Researcher: The target is the endoribonuclease VapD from Pseudomonadota: MFAIAFDLVVADTTKNHPKGVAQAYADIRNTLTRFGFEWRQGSLYTTDKDDLANLFAAIMALKALPWFPASVRDIRAFKIEHWSDFTTLVKN

The starting design is an antibody Fv: VH: QVQLVQSGAEVKKPGASVKVSCKASGYTFADYFMHWVRQAPGQGLEWMGYIYPGYNIIKYNEKFKGKATMTSDTSASTAYMELSSLRSDDTAVYYCARDDIASGFALDYWGQGTTVTVSS VL: DIVMTQSPSTLSASVGDRVTITCKASQSILADLAWYQQKPGKAPKLLISDADDLESGVPSRFSGSGSGTEFTLTISSLQPDDFATYFCQQYFKLPMTFGQGTKLEIK

The two are predicted to dock like this:
Amino acid sequence: MFAIAFDLVVADTTKNHPKGVAQAYADIRNTLTRFGFEWRQGSLYTTDKDDLANLFAAIMALKALPWFPASVRDIRAFKIEHWSDFTTLVKN
Amino acid sequence: QVQLVQSGAEVKKPGASVKVSCKASGYTFADYFMHWVRQAPGQGLEWMGYIYPGYNIIKYNEKFKGKATMTSDTSASTAYMELSSLRSDDTAVYYCARDDIASGFALDYWGQGTTVTVSS
Amino acid sequence: DIVMTQSPSTLSASVGDRVTITCKASQSILADLAWYQQKPGKAPKLLISDADDLESGVPSRFSGSGSGTEFTLTISSLQPDDFATYFCQQYFKLPMTFGQGTKLEIK
């Protein structure tokens, strides 16, 4: 399982994206879901595809968004064994 | 010039299969998403799914899972859609259409359409 | 699924008229909306992407507006070539969905 985590610089994203920050996050979601990534929380996406070429394709697709290179603070990928949601456990 | 040329009209009997082709030219076929959209007689447009030929990434509209099979041949710059177990309500025009992520995910170029008629 | 509802279903107008076509989404799609024109026996043609971005080669009498749930396509001065069916489409969430179409007819 691969994960992608990123941070946007809000000021730069506001300046560089013609439709605003909410649309910027929607564009990222639409891009990553096309490569089999699912949103988990914040700016964290995961995929069950164990395919490094698919991961690179997703990263290159984000780079192709004209506003993204100048607006992203960082973007990292990593391989994980498992993802778990402890929200209900912690809140109770 | 970007161009999508589809295979000719097909007449099929119920229970048969049909394979529609979409040959692309004027761009790098492997780098763009190819969508399939259907239009039944006198009806609107329905999105069926897409294929990304470069990595063979395929996504189906849940409505068409098991009915449609999308494939591609990158060496021939051609996308395919096969419809199985044809029924009369599969009668429609089937379009291929291209999507450029950098241009907002809209379908910027369309094939001419392939009419599939299912009749006894 | 996000339902796209167009109004009116049919619109009768004369050459030179200003016409508007409305598209309503069942939930916010931000600006992830395209407009297409389709003539009988032909494939759809992309007119507008991202709600208001005019596609290259499309006449400037076409314009789009809106965000969130309500969108309009406007033709400022109708020409003979503009009599067609118009579709909106959302690409905010899969499955991508189209409006049912608006047929623009000569009066």
């Amino acid at each position: 399982m691969f994960a992608i985590a990123f941070d946007l610089v809000v000021a730069d994203t506001t300046k560089n994206h013609p439709k605003g920050v909410a649309q910027a996050y929607a564009d990222i979601r639409n891009t990553l879901t096309r490569f089999g990534f699912e949103w988990r929380q914040g700016s964290l996406y995961t995929t069950d595809k164990d395919d490094l070429a698919n991961l690179f394709a997703a990263i290159m697709a984000l780079k192709a968004l004209p506003w993204f290179p100048a607006s992203v603070r960082d973007i990292r990928a990593f391989k994980i064994e498992h993802w778990s949601d402890f929200t209900t456990l912690v809140k109770n | 010039q970007v161009q999508l040329v589809q295979s000719g009209a097909e007449v099929k009997k119920p229970g048969a299969s049909v394979k529609v082709s979409c040959k692309a030219s004027g761009y790098t076929f492997a780098d763009y998403f190819m969508h399939w959209v259907r239009q039944a007689p006198g009806q609107g447009l329905e999105w069926m799914g897409y294929i990304y030929p470069g990595y063979n990434i395929i996504k189906y509209n849940e409505k068409f899972k098991g009915k449609a099979t999308m494939t591609s041949d990158t060496s021939a710059s051609t996308a395919y859609m096969e419809l199985s177990s044809l029924r009369s309500d599969d009668t429609a025009v089937y379009y291929c259409a291209r999507d450029d992520i950098a241009s907002g995910f809209a379908l910027d170029y369309w094939g001419q359409g392939t009419t599939v008629t299912v009749s006894s | 699924d996000i339902v796209m509802t167009q109004s009116p279903s049919t619109l009768s107008a004369s050459v030179g008229d200003r016409v508007t076509i409305t598209c309503k989404a069942s939930q916010s799609i931000l600006a992830d909306l395209a407009w297409y024109q389709q003539k009988p026996g032909k494939a759809p043609k992309l007119l507008i992407s991202d709600a208001d971005d005019l596609e290259s080669g499309v006449p400037s009498r076409f314009s789009g507006s809106g965000s969130g749930t309500e969108f309009t396509l406007t033709i400022s001065s109708l020409q003979p070539d503009d009599f067609a069916t118009y579709f909106c489409q959302q690409y905010f969430k899969l499955p991508m969905t189209f409006g049912q179409g608006t047929k623009l007819e000569i009066k």

How does it sit on the target?

Modeller: All structures and outcomes here are computed predictions, with no experimental test behind them. Numbering runs sequentially along each chain.

The heavy-chain loops gather around target R34 and F35, both in a helix. Heavy-chain F33 rests against both, and heavy-chain D99 forms a salt bridge with the arginine. The light-chain loops hydrogen-bond to target Q23 and N30 and offer acidic side chains to target K19, in a loop.

Researcher: What does the first step, heavy-chain F105Q in CDR-H3, do?

Modeller: Predicted binding is reduced, so the starting design remains the incumbent, the best so far. The phenylalanine lies against target D27, N30 and R34, while the glutamine variant cannot be placed reliably. A flexible, polar side chain probably substitutes poorly for a broad ring on this helix.

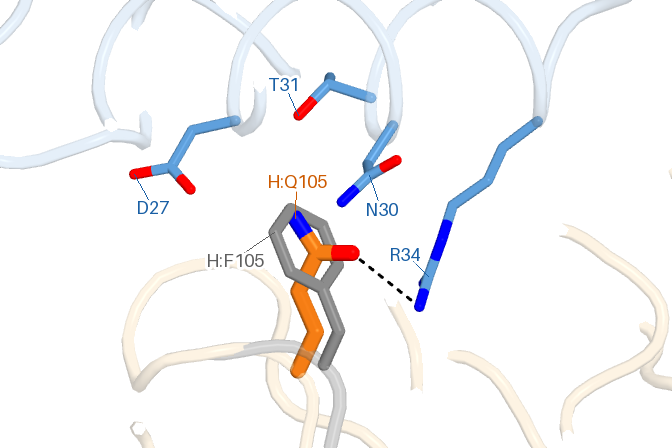
Heavy-chain F105Q is shown with target D27, N30, T31 and R34, with the old side chain gray, the new one orange and the target's residues blue. Each close-up shows one of several predicted models, with close polar atoms joined by dashes; the text counts only contacts that most of the models share.

Researcher: And heavy-chain Y55T, in CDR-H2?

Modeller: Predicted binding is greatly improved, and this becomes the incumbent. Tyrosine leans on target A53 and A57. Threonine keeps the A53 contact, and both touches and hydrogen-bonds to target N54. Heavy-chain I57 now reaches target K49 and N54, and heavy-chain Y50 bonds to the backbone of target R34. The shorter side chain may let the whole loop settle closer.

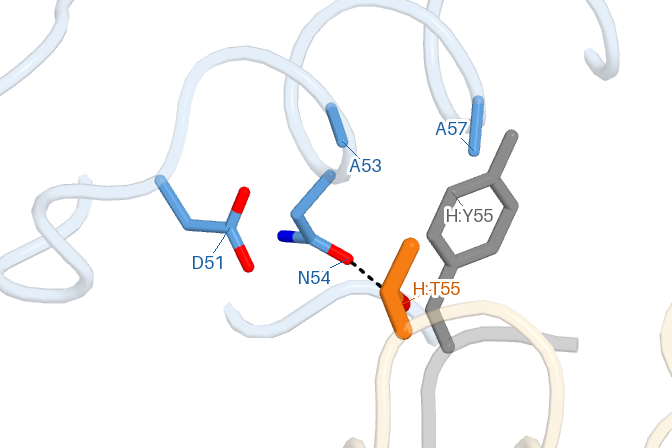
Heavy-chain Y55T is shown with target D51, A53, N54 and A57.

Researcher: How does heavy-chain A102S in CDR-H3 fare?

Modeller: It is predicted to be neutral, so alanine stays. Alanine sits against target A64, whereas serine only grazes target A64 and P66. The added hydroxyl appears to find no useful partner.

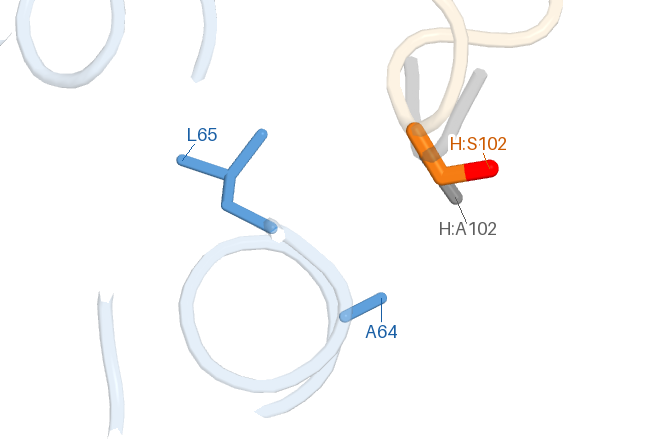
Heavy-chain A102S appears beside target A64 and L65.

Researcher: What about heavy-chain I57P, in CDR-H2?

Modeller: Predicted binding is essentially unchanged, and the incumbent stands. Proline keeps isoleucine's contact with target F35 but gives up target K49 and N54, while light-chain L30 picks up target A22. The hydrophobic contact with the phenylalanine may be what counts most here.

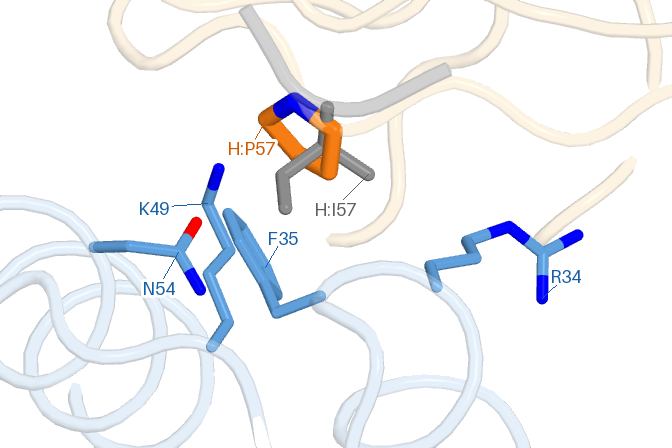
Heavy-chain I57P is drawn with target R34, F35, K49 and N54.

Researcher: What happens with light-chain D32Y, in CDR-L1?

Modeller: This replacement is predicted to be deleterious and is dropped. Aspartate hydrogen-bonds to target Q23 and N30, despite lying near the like charge of target D27. Tyrosine removes that repulsion, bonds to target Q23 and D27 and touches target A26, but loses the N30 bond. Heavy-chain Y50, T55 and I57 also lose contacts, so the bulky ring may gain its local fit by shifting the rest of the antibody.

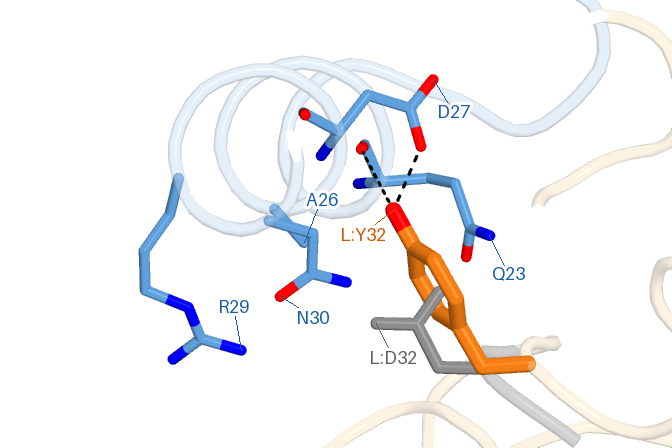
Light-chain D32Y is shown among target Q23, A26, D27, R29 and N30.

Researcher: And light-chain Y91R together with light-chain F92V, both in CDR-L3?

Modeller: Predicted binding is sharply reduced, and neither is kept. In the incumbent, light-chain Y91 brushes target N30 and R34, and the backbone of light-chain F92 hydrogen-bonds to target R29. The variant has no dependable modelled position. A positive charge near target R34 could be responsible, as could the loss of the rings, but this step cannot separate them.

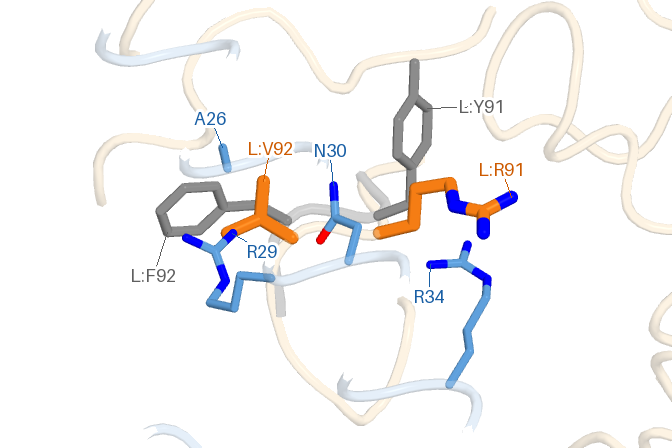
Light-chain Y91R and F92V are laid onto the earlier design's pose, beside target A26, R29, N30 and R34.

Researcher: What of light-chain D32E paired with light-chain M96Q, in CDR-L3?

Modeller: The pair is predicted to be strongly deleterious, so the incumbent holds. Glutamate retains the bonds to target Q23 and N30 and is still near target D27. Glutamine loses methionine's faint touch on target R34. Heavy-chain Y50 also loses its bond to the backbone of that arginine, and heavy-chain T55 leaves target A53. These modest changes do not clearly explain so large an effect, and neither replacement can be blamed alone.

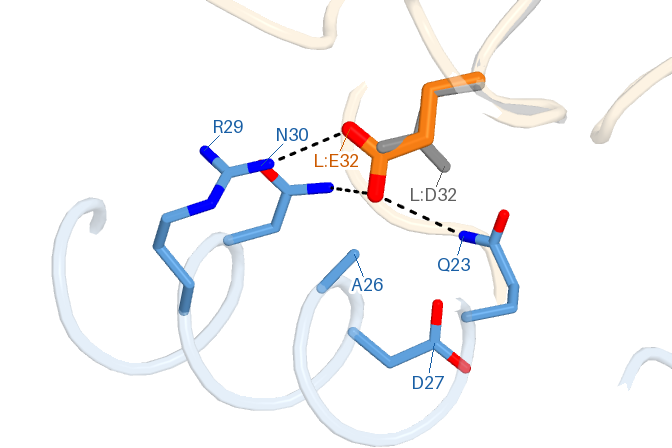
Light-chain D32E appears with target Q23, A26, D27, R29 and N30.

Researcher: How about heavy-chain T55Y with light-chain D32S?

Modeller: Predicted binding is much reduced, and both are discarded. Tyrosine returns to target A53 and A57, giving up threonine's bond to target N54, and heavy-chain I57 loses target K49 and N54. Serine bonds to target Q23 but no longer to N30, although other light-chain contacts appear. Undoing the earlier threonine gain plausibly contributes, while serine's share is unknown.

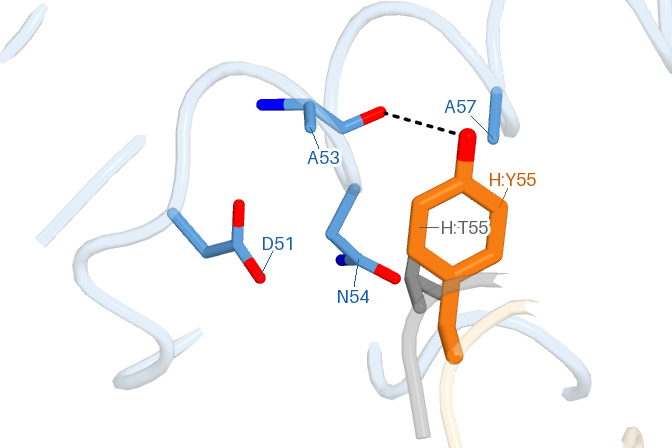
Heavy-chain T55Y is drawn beside target D51, A53, N54 and A57.

Researcher: What does heavy-chain I57V do?

Modeller: It is predicted to be beneficial and gives a new incumbent. Valine, a methylene smaller than isoleucine, stays against target F35 and K49 and lets go of target N54. It may fit more easily while keeping the lysine contact that proline lacks, but no new contact accounts for the gain.

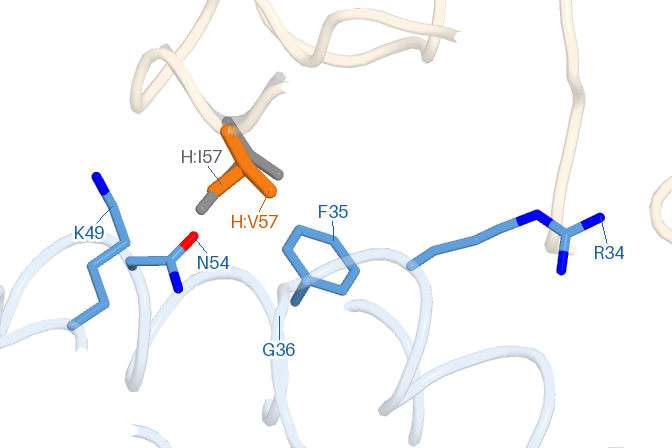
Heavy-chain I57V is shown with target R34, F35, G36, K49 and N54.

Researcher: And heavy-chain T55E?

Modeller: Predicted binding is greatly reduced, so threonine stays. In the incumbent it nestles against target A53 and N54, hydrogen-bonds to the latter, and bonds through its backbone to target K49. With glutamate, no trustworthy arrangement emerges. Taken with the tyrosine result, this suggests the site prefers a short side chain, and repulsion from target D51 may add to the cost.

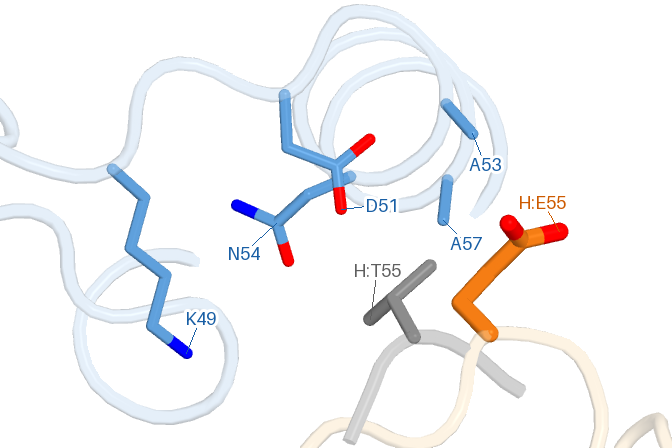
Heavy-chain T55E appears among target K49, D51, A53, N54 and A57.

Researcher: What comes of heavy-chain D99E in CDR-H3 plus light-chain K93Y in CDR-L3?

Modeller: Predicted binding is improved, and both enter the incumbent. Glutamate preserves aspartate's packing and salt bridge with target R34. Tyrosine lies against target R29, whereas lysine, which shares that arginine's charge, has no stable contact. The backbone of light-chain Y91 gains a bond to target N30, while heavy-chain I101 and F105 lose touch with target R34. Either replacement, or both, could supply the benefit.

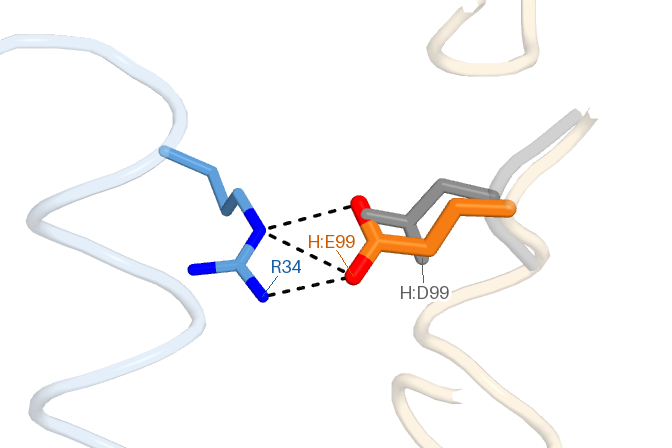
Heavy-chain D99E is shown beside target R34.

Researcher: How does light-chain D50G in CDR-L2 compare?

Modeller: It leaves predicted binding about the same and is not adopted. Both residues hydrogen-bond to target K19 through their backbone, which may be why the side chain matters little. The bond from light-chain Y91 to target N30 disappears without evident cost.

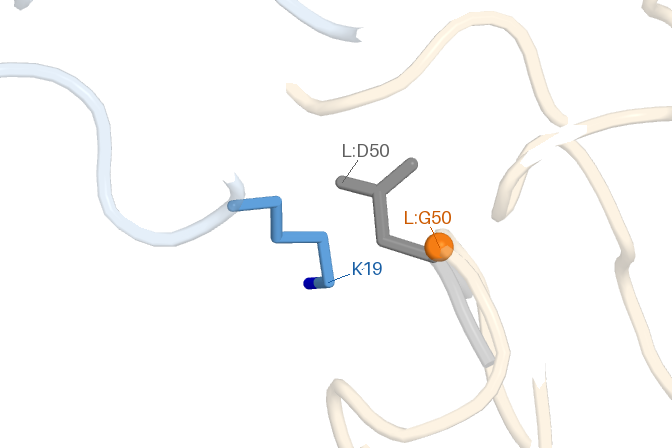
Light-chain D50G is drawn with target K19.

Researcher: And heavy-chain Y52L, in CDR-H2?

Modeller: That is predicted to be deleterious, so tyrosine is retained. Leucine still meets target F35, as tyrosine does, but heavy-chain T55 loses its bonds to target K49 and N54 and its contact with target A53. The ring probably helps position the loop for that threonine.

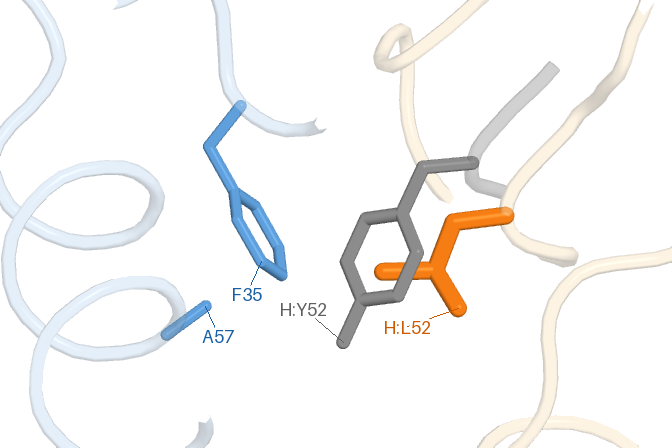
Heavy-chain Y52L appears with target F35 and A57.

Researcher: What about light-chain D53S, in CDR-L2?

Modeller: The predicted effect is neutral, and the incumbent is kept. Serine gives up the salt bridge to target K19, and the backbone bond from light-chain D50 to that lysine goes too. Light-chain D52 also pairs with the lysine, which may make these contacts dispensable.

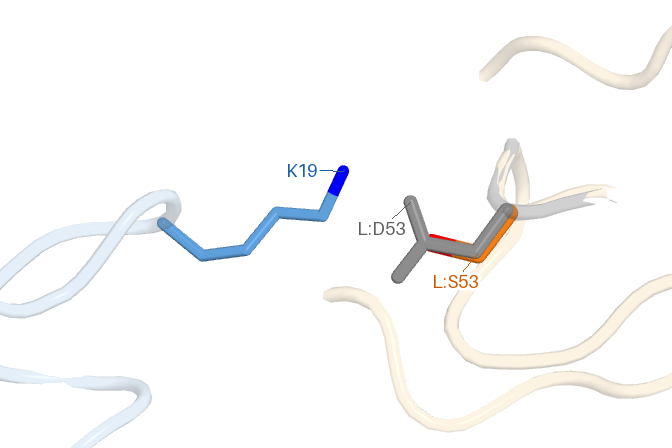
Light-chain D53S is shown next to target K19.

Researcher: What does light-chain Y93D do?

Modeller: Predicted binding is effectively unchanged, so tyrosine stays. Aspartate trades packing against target R29 for a salt bridge with it. Arginine offers both a flat surface and a positive charge, and the two ways of engaging it seem comparable here.

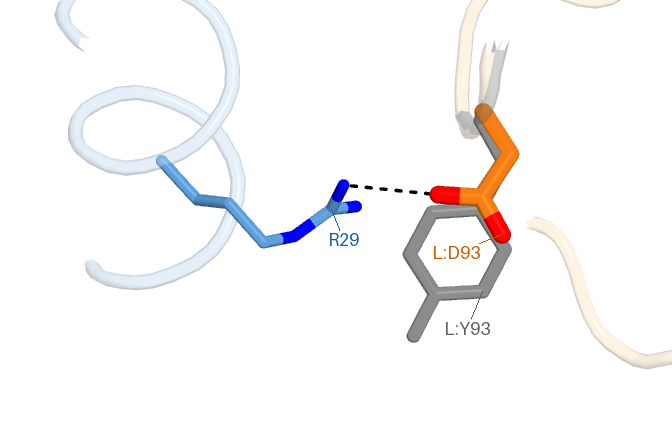
Light-chain Y93D is drawn beside target R29.

Researcher: Which design is best overall?

Modeller: The one carrying heavy-chain Y55T, I57V and D99E with light-chain K93Y. Its predicted binding is greatly improved over the start, and its interface is modelled with confidence.

Its sequence is: VH: QVQLVQSGAEVKKPGASVKVSCKASGYTFADYFMHWVRQAPGQGLEWMGYIYPGTNVIKYNEKFKGKATMTSDTSASTAYMELSSLRSDDTAVYYCAREDIASGFALDYWGQGTTVTVSS VL: DIVMTQSPSTLSASVGDRVTITCKASQSILADLAWYQQKPGKAPKLLISDADDLESGVPSRFSGSGSGTEFTLTISSLQPDDFATYFCQQYFYLPMTFGQGTKLEIK

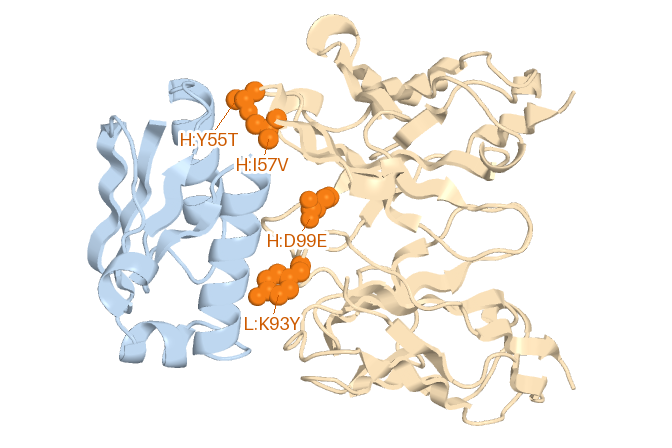
The whole final complex is shown with the target pale blue, the binder pale orange and the side chains that differ from the start as orange spheres.

Researcher: So what does this target want from a binder?

Modeller: The predictions favor aromatic rings around target R34 and F35, supplied by heavy-chain F33, Y50 and Y52, with an acid at heavy-chain position 99 to pair with the arginine. Heavy-chain F105 covers the helix at target D27, N30 and T31. The clearest gain comes from a short, hydrogen-bonding threonine at heavy-chain position 55, facing target N54, and a compact valine at heavy-chain position 57 adds to it.

They also favor keeping light-chain D32 bonded to target Q23 and N30, and accept tyrosine or aspartate at light-chain position 93 beside target R29. Light-chain D50 and D53 each look individually dispensable.

They disfavor long or bulky side chains at heavy-chain position 55, tyrosine at light-chain position 32, and loss of the rings at heavy-chain positions 52 and 105. Light-chain Y91, F92 and M96 are also safer left alone, although that evidence comes only from paired replacements.